Target: the enoyl reductase (ER) domain-containing protein from Oppiidae.

Target sequence: MTTVPDHWSMAEAVTILSTYSTLYYALIKRANLKRGESILIHSAAGGVGQSAINMCLNYGCDIYVTVGTEEKKQFLVKEYNIPVNRIFNSRDILFKNQIMDATNGKGVDIVINSLSGEKLDASYECVANSGRFVEIGKYDMFQNRKVGMFDFLRDIQFIGVAFDSAFMKDPELLNEFYDWMHKNCTNGCVKPINYTVFNASEAEKAFRFMTTGSGK

Starting minibinder sequence: DLMAYGVYFLLQIINAKSPEEYEQVAKDARQFAKDFVANNDDEELQDIVTKHVKALVKLAEKRKAEYEAANQ

Modelled complex:
């Protein structure tokens, strides 16, 4: 049994707790992620996005991602070996048709969504029959955005994740999470993110958001 | 940073190599929570820290027991 690398910096450690607690709750507990499923990850070069890639690689998933810049696209190709034909632009809604084409009209089993407005709508349309749409972005929640019920005829689940509130109120969930982290820190699932493009201040914001329960 | 200490204790548990080390991590985590509560009046933050520390202490105790069983 291998031990956790001794070289994790404090900045890396803070990022790990913030991002993997969100993803453990969203994907394992709420979305019931299964090995080999397909997944769409928005903002994939960010902290949550990179951690999701590591977790899904460990689960053998078919990974589709969006990013907002060419620099972030090249980062994902270089650091995570994501094929260029699996990386789409998040600044418009063209990714919907591109992903449906790439999946032969089926869509993906899980969407982890942090985009809002019409991009949320486009992302929801990417969900395969019996799939799960995991909303982790809070903007549309605060705007009380309405979602049509039509797609529920395809047995889709729309899963809202207000992570900070749930973790603060469920000691059993915390026990399960820390146990899961311990078991998964040596198999490639739980890793420090690559943040040469993104700094520790973004990780600190995520941790403050988790600990305060507010939209800071 | 409050969550930095949570990760610190998790890494201490992951790197521990004896039952005594698991015990020491649990002791240090409990002391951290006591110090935090004594020095910070925000009840919501106190509750969050206490819950995280309790989870880490439980993990340390579980890992100590597993270590001891593996060395029977």
């Amino acid at each position: 049994m291998t031990t956790v690398p001794d070289h994790w910096s404090m900045a890396e450690a803070v990022t790990i707790l913030s991002t993997y607690s969100t993803l453990y709750y969203a994907l394992i507990k709420r979305a019931n992620l299964k090995r080999g499923e397909s997944i769409l990850i928005h903002s994939a070069a960010g902290g949550v996005g990179q951690s999701a890639i590591n977790m899904c690689l460990n689960y053998g998933c078919d990974i589709y991602v969006t990013v907002g810049t060419e620099e972030k696209k090249q980062f994902l190709v270089k650091e995570y070996n994501i094929p260029v034909n699996r990386i789409f632009n998040s600044r418009d809604i063209l990714f919907k048709n591109q992903i449906m084409d790439a999946t032969n009209g089926k869509g993906v089993d899980i969407v982890i969504n942090s985009l809002s407005g019409e991009k949320l709508d486009a992302s929801y349309e990417c969900v395969a029959n019996s799939g799960r749409f995991v909303e982790i972005g809070k903007y549309d929640m605060f705007q009380n955005r309405k979602v049509g019920m039509f797609d529920f005829l395809r047995d889709i689940q729309f899963i809202g994740v207000a992570f900070d509130s749930a973790f603060m109120k469920d000691p059993e969930l915390l026990n399960e999470f820390y146990d899961w982290m311990h078991k998964n820190c040596t198999n490639g699932c739980v890793k420090p993110i690559n943040y040469t493009v993104f700094n520790a201040s973004e990780a600190e914001k995520a941790f403050r958001f988790m600990t305060t329960g507010s939209g800071k | 940073d409050l969550m930095a200490y949570g990760v610190y204790f998790l890494l201490q548990i992951i790197n521990a190599k004896s039952p005594e080390e698991y015990e020491q991590v649990a002791k240090d985590a409990r002391q951290f929570a006591k110090d935090f509560v004594a020095n910070n009046d925000d009840e919501e933050l106190q509750d969050i820290v206490t819950k995280h520390v309790k989870a880490l202490v439980k993990l340390a105790e579980k890992r100590k027991a597993e270590y001891e069983a593996a060395n029977q």

All structures and binding effects described here were predicted by computation, and none was measured.

## Ile14Val

The Ile14Val mutant was predicted to outperform the starting design in binding. Ile14, in the binder's first helix, had rested against target His182 and Cys185. Valine, one carbon smaller, kept only the Cys185 contact, and the pose shifted. The shorter side chain may have let the helix settle more comfortably. This mutant became the parent.

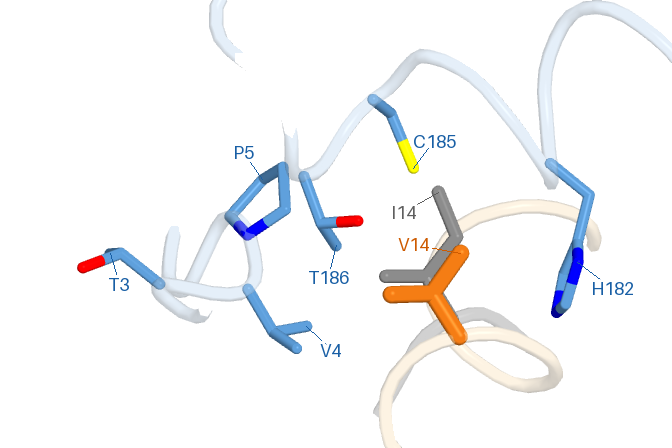
Ile14Val near target His182 and Cys185, with the old side chain in gray, the new one in orange and target residues in blue. These views use one predicted model apiece and draw its polar contacts as dashes; only those that persist from model to model count as bonds in the text.

## Phe32Tyr and Arg63Lys

Modeling suggested that, with Phe32Tyr and Arg63Lys, the binder roughly retained its affinity. Position 32, in the second helix, had no steady target contact with either ring. In the third helix, Lys63 still touched target His182 but lacked the arginine's hydrogen bond to it. The pose shifted, bringing binder Met3, Val14 and Leu45 against target Met210, His182 and Thr211, respectively, which may have offset the loss. The parent was kept.

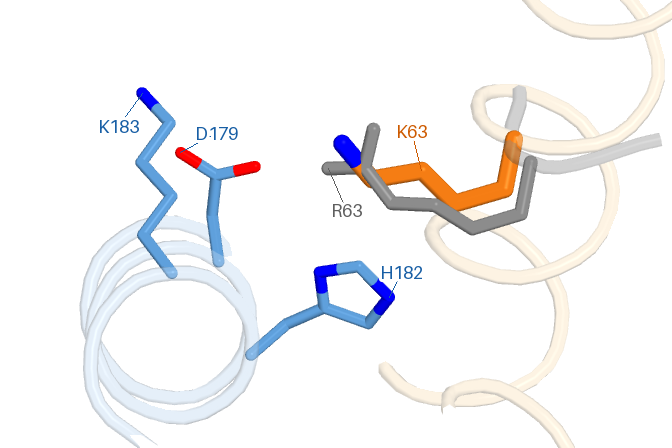
Arg63Lys beside target Asp179, His182 and Lys183.

## Asn15Leu and Arg63Tyr

The sequence containing Asn15Leu and Arg63Tyr was predicted to bind far more loosely than the parent, and could not be placed reliably on the target. Asn15, in the first helix, had made no lasting contact, while Arg63 had hydrogen-bonded to target His182. A rigid ring might have suited that spot less than a flexible, charged chain, but either replacement could have been responsible. Neither was kept.

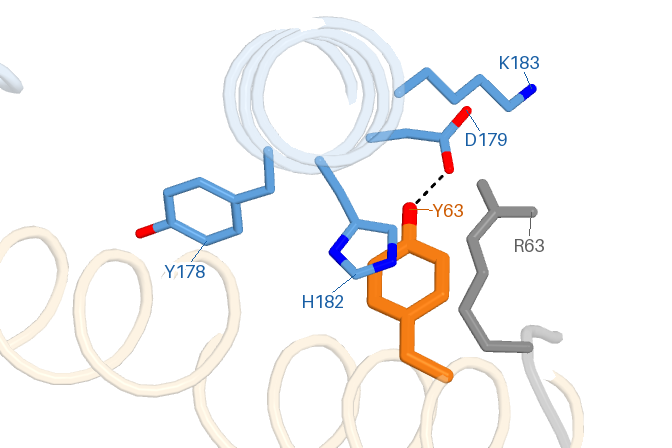
Arg63Tyr with target Tyr178, Asp179, His182 and Lys183.

## Leu11Glu and Ala55Arg

The Leu11Glu and Ala55Arg mutant was classed as strongly affinity-reducing in the prediction, with no dependable pose, and was dropped. Leu11, in the first helix, had lain against target Trp8. Ala55, in the third, had nestled against target Leu174, Asn175 and Tyr178. Both sites acquired a charge, and arginine was probably too long for the alanine's niche, though the two effects could not be separated.

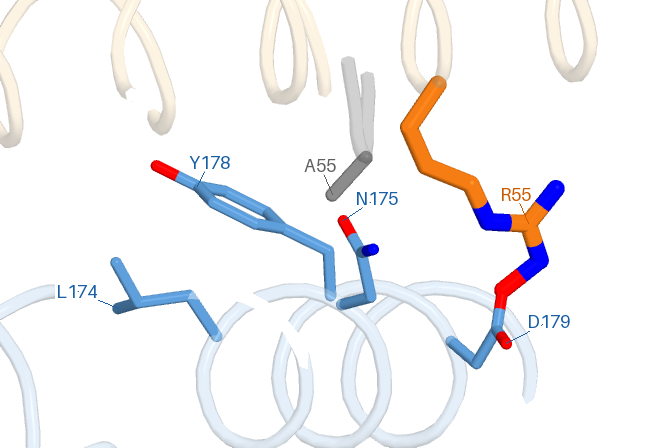
Ala55Arg facing target Leu174, Asn175, Tyr178 and Asp179.

## Val14Tyr

In computed binding, the Val14Tyr mutant underperformed the parent and was set aside. Val14 had touched target Cys185, whereas the tyrosine left the binder's placement uncertain. Together with the earlier isoleucine result, this suggested that position 14 favored a compact side chain.

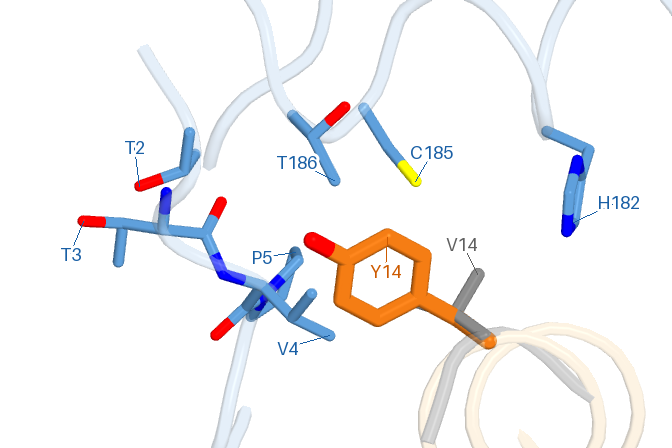
Val14Tyr, laid onto the parent's pose, near target Val4, Pro5, His182 and Cys185.

## Ile48Glu

Modeling suggested that, upon Ile48Glu, the binder lost much of its affinity. Ile48, in the third helix, had leaned on target Met168, and the mutant had no trustworthy pose. A carboxylate is costly to take out of water, and methionine's nonpolar side chain would have offered little in return. The parent kept Ile48.

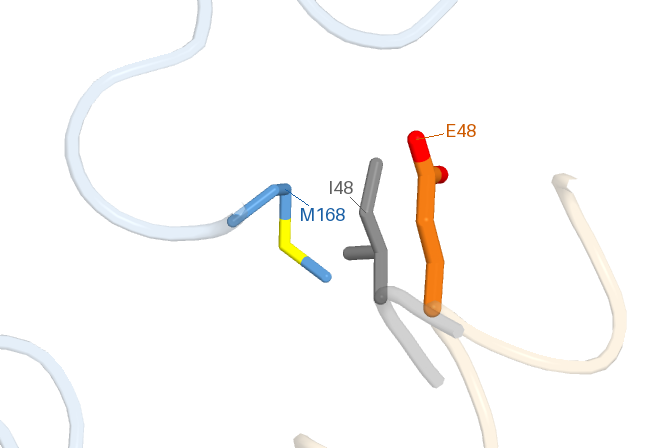
Ile48Glu next to target Met168.

## Ala55Ser

The sequence containing Ala55Ser was expected to bind more loosely than the parent. The pose shifted, and serine stayed against target Leu174 and Asn175, adding a hydrogen bond to the latter, but lost alanine's contact with target Tyr178. The new bond apparently did not repay the loss of nonpolar packing, and serine is also a poorer helix former. The replacement was discarded.

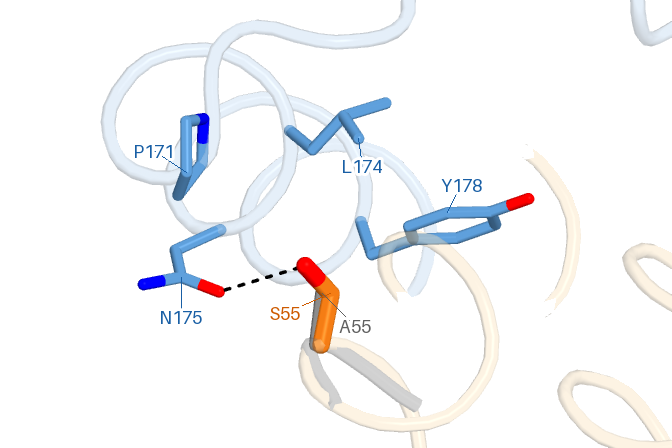
Ala55Ser among target Pro171, Leu174, Asn175 and Tyr178.

## Leu11His

The prediction put the Leu11His mutant in the strongly affinity-reducing class, and it was not retained. Leucine's contact with target Trp8 gave way to an unresolved pose. The stiff imidazole ring may have been unable either to reproduce that contact or to reach another partner.

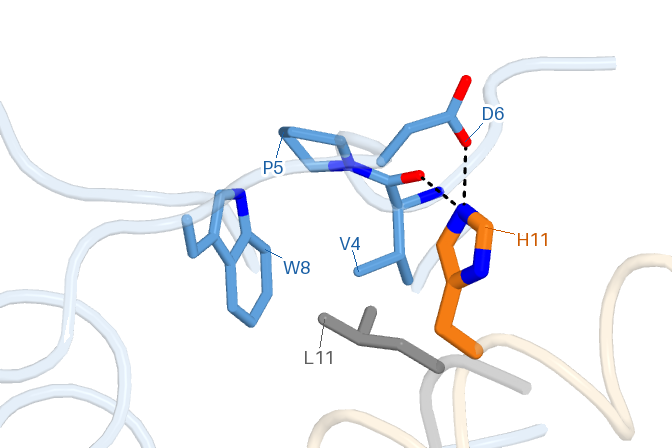
Leu11His near target Val4, Pro5, Asp6 and Trp8.

## His52Asn

The His52Asn mutant's predicted binding fell far below the parent's. His52, in the third helix, had fitted against target Met168, Leu174 and Tyr178 while hydrogen-bonding to Tyr178. With asparagine, no convincing arrangement emerged. An amide can form hydrogen bonds, but this one probably lacked the ring's reach and packing surface. His52 stayed.

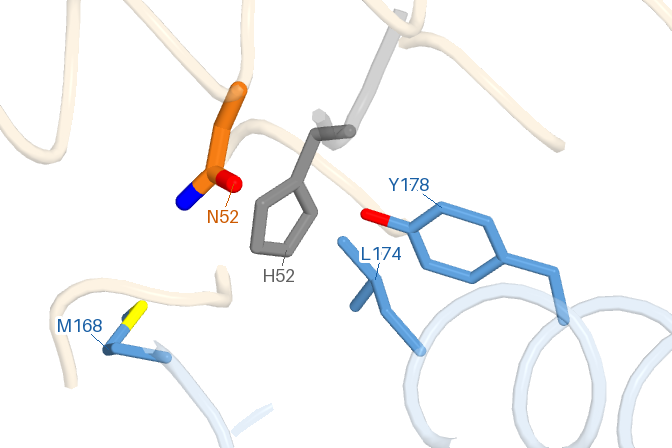
His52Asn with target Met168, Leu174 and Tyr178.

## Val7Glu

Modeling indicated that Val7Glu cost the binder a large part of its affinity and left its pose in doubt. Val7, in the first helix, had sat against target Trp8, Ala13 and Leu17. That largely nonpolar patch was presumably a poor home for a negative charge. The parent was unchanged.

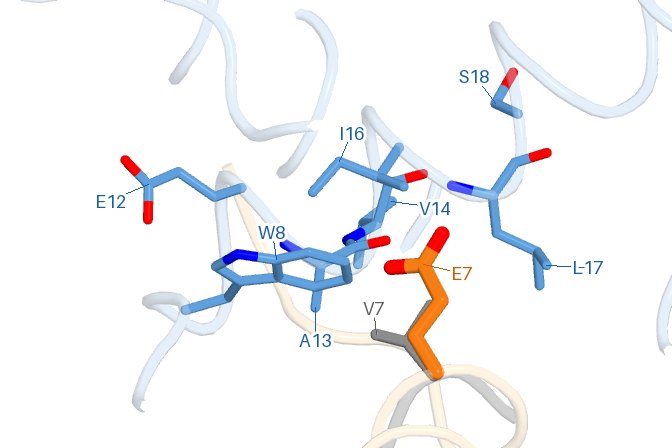
Val7Glu, laid onto the parent's pose, near target Trp8, Glu12, Ala13 and Leu17.

## Leu59Ala

The sequence containing Leu59Ala was predicted to bind much more loosely and was rejected. Leu59, in the third helix, had spanned target Tyr178 and His182, which lie about a turn apart on one helix. The mutant could not be positioned with confidence. Alanine's methyl group was likely too short to cover the two rings.

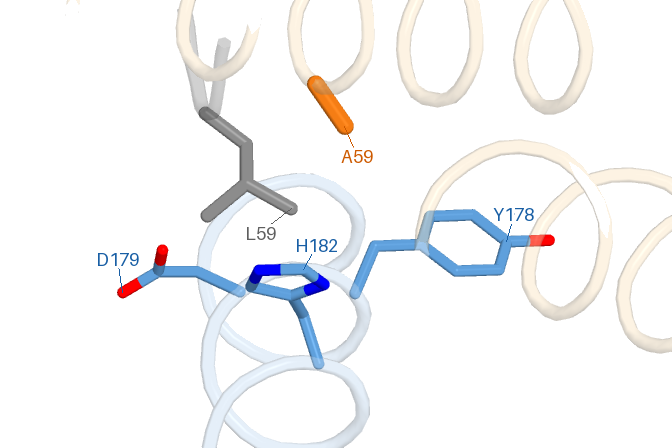
Leu59Ala opposite target Tyr178, Asp179 and His182.

## Leu59Lys

The Leu59Lys mutant was classified as sharply affinity-reducing by the computation and was not adopted. Leucine's contacts with target Tyr178 and His182 were exchanged for an uncertain pose. Lysine had ample length, but its unbranched, charged chain probably made a poor substitute for leucine's nonpolar fork, even with target Asp179 nearby.

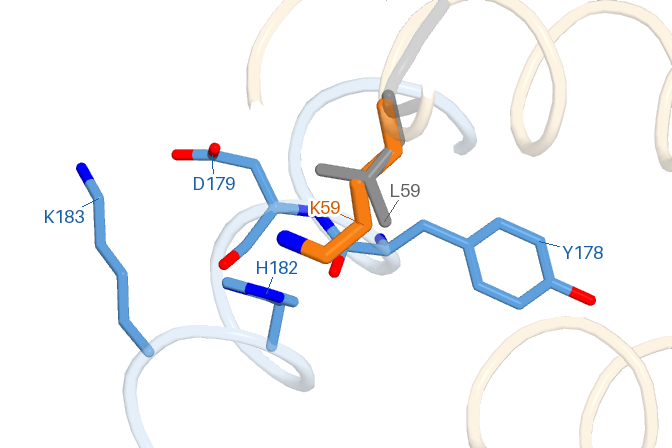
Leu59Lys, laid onto the parent's pose, beside target Tyr178, Asp179, His182 and Lys183.

## Leu59Trp

The Leu59Trp mutant greatly underperformed the parent in modeled binding, and no reliable complex was found. Tryptophan offered plenty of nonpolar surface, but its indole was probably too bulky for the space leucine had filled against target Tyr178 and His182. The parent again kept leucine.

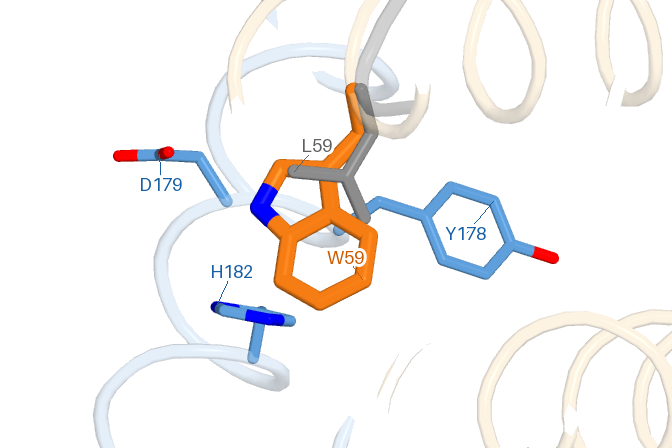
Leu59Trp, laid onto the parent's pose, against target Tyr178, Asp179 and His182.

## Ile13Val and Ala55Val

Modeling suggested that, with Ile13Val and Ala55Val, the binder lost a great deal of affinity and had no well-defined pose. Ile13, in the first helix, had only grazed target His182, whereas Ala55 had sat close to target Leu174, Asn175 and Tyr178. Crowding by the branched valine at 55 was plausible, but a contribution from position 13 could not be excluded. Both replacements were dropped.

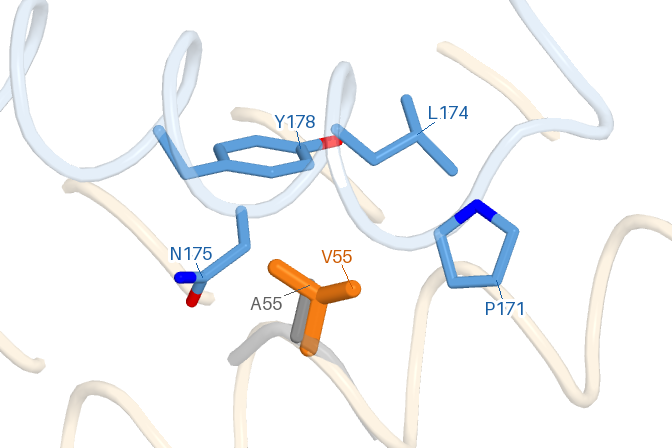
Ala55Val near target Pro171, Leu174, Asn175 and Tyr178.

## Leu59Ile

The sequence containing Leu59Ile was computed to bind far more loosely, without a credible pose, and was not kept. Isoleucine matches leucine in size and nonpolar character but branches closer to the backbone. The fit against target Tyr178 and His182 therefore seemed to depend on leucine's particular shape.

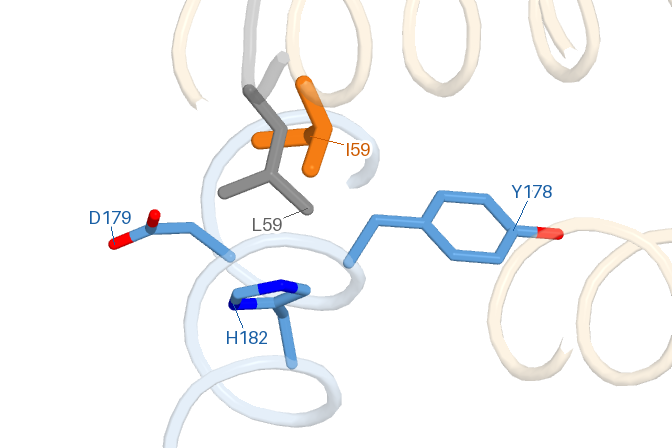
Leu59Ile facing target Tyr178, Asp179 and His182.

## Gly6Pro and Ile48Phe

The Gly6Pro and Ile48Phe mutant was classed as affinity-enhancing in the prediction and became the parent. Pro6, at the start of the first helix, merely brushed target Tyr178, as glycine had, and Phe48 kept isoleucine's contact with target Met168. Elsewhere, binder Tyr8 gained a hydrogen bond to the backbone of target Met10 and a contact with target Ala13, while binder Leu11 reached target His7. Proline may have stiffened the helix start, and aromatic rings generally pair well with methionine, but neither replacement was tested alone.

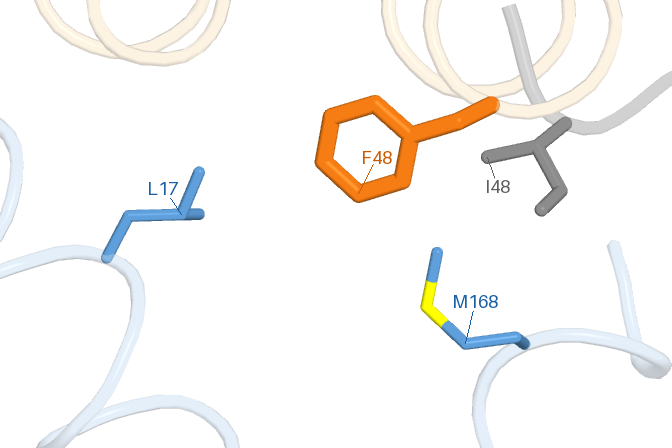
Ile48Phe beside target Leu17 and Met168.

## Leu10Tyr and Arg63Phe

The mutant carrying Leu10Tyr and Arg63Phe was predicted to fall far short of the parent in binding, and its placement was unreliable. Leu10, in the first helix, had been tucked against target Tyr178, Met181 and His182, where tyrosine may not have had room. Phe63 could not supply arginine's hydrogen bond to His182. The loss could not be assigned to either replacement, and neither was retained.

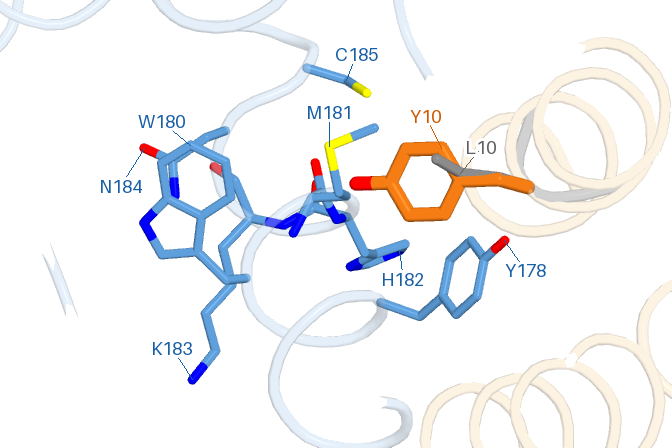
Leu10Tyr, laid onto the parent's pose, near target Tyr178, Met181, His182 and Cys185.

## Leu11Gln

Modeling suggested that, upon Leu11Gln, the binder gained affinity, and the replacement was carried forward. Leu11 had rested on target His7 and Trp8. In a shifted pose, Gln11 instead lay against target Cys185 and hydrogen-bonded to its backbone. Binder Val7 left target Trp8, Ala13 and Leu17, while binder Tyr5 met target Leu17 and hydrogen-bonded to Tyr178, and binder Pro6 reached target Ile16.

Glutamine's flexible, neutral amide can donate a hydrogen bond, unlike charged glutamate, and adapts more readily than histidine's ring. This might explain the contrast, although those two were tried in an earlier parent, and glutamate only alongside Ala55Arg.

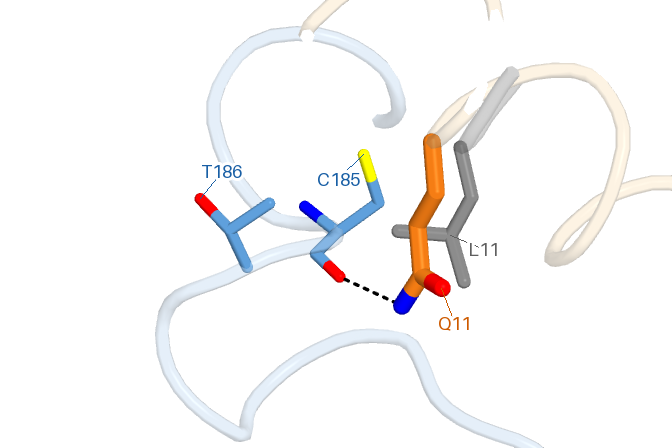
Leu11Gln near target Cys185 and Thr186, with the parent laid onto the mutant's pose.

## The resulting design and the target's preferences

The best design overall carried Gly6Pro, Leu11Gln, Ile14Val and Ile48Phe. It was predicted to bind far better than the starting design, with a confidently modeled interface.

Final sequence: DLMAYPVYFLQQIVNAKSPEEYEQVAKDARQFAKDFVANNDDEELQDFVTKHVKALVKLAEKRKAEYEAANQ

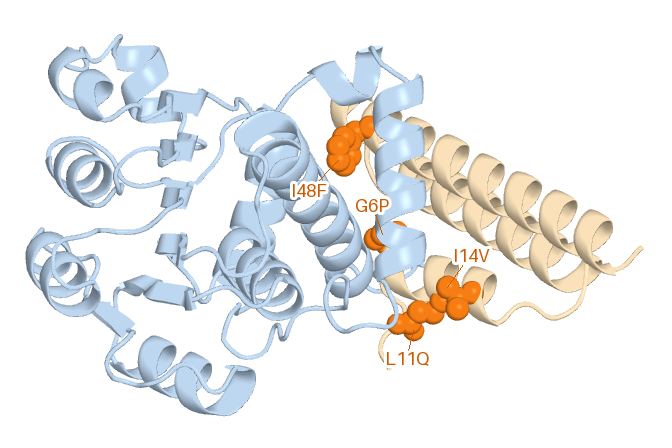
The whole final complex, with the target in pale blue, the binder in pale orange and side chains that differ from the start as orange spheres.

The predictions favored closely fitted side chains on the binder's third helix, facing the target helix that bears Leu174, Tyr178 and His182. Binder position 52 did best with histidine, which combined packing with hydrogen bonding to target Tyr178. Position 55 favored a small, nonpolar alanine, and position 59 preferred leucine to every alternative tried. Position 48 suited a hydrophobic residue, finally phenylalanine against target Leu17 and Met168. At the edge, binder Lys62 formed a salt bridge with target Asp179, though this was never tested. The hydrogen bond from binder Arg63 seemed dispensable, being absent from the final model.

On the first helix, the favored design had Pro6 against target Ile16, Leu17 and Met181, Val7 against target Val190, Lys191 and Pro192, and Leu10 against target Met181, His182 and Cys185. Glutamine at 11 bonded to the target backbone at Cys185, and a compact valine at 14 met target Thr186.

The predictions argued against glutamate at binder positions 7 and 48, histidine at 11, a large ring at 14, asparagine at 52, serine at 55, and changes of size, charge or branching at 59. Larger residues at 55 and aromatic replacements at 10 and 63 were also suspect, but were seen only in paired replacements.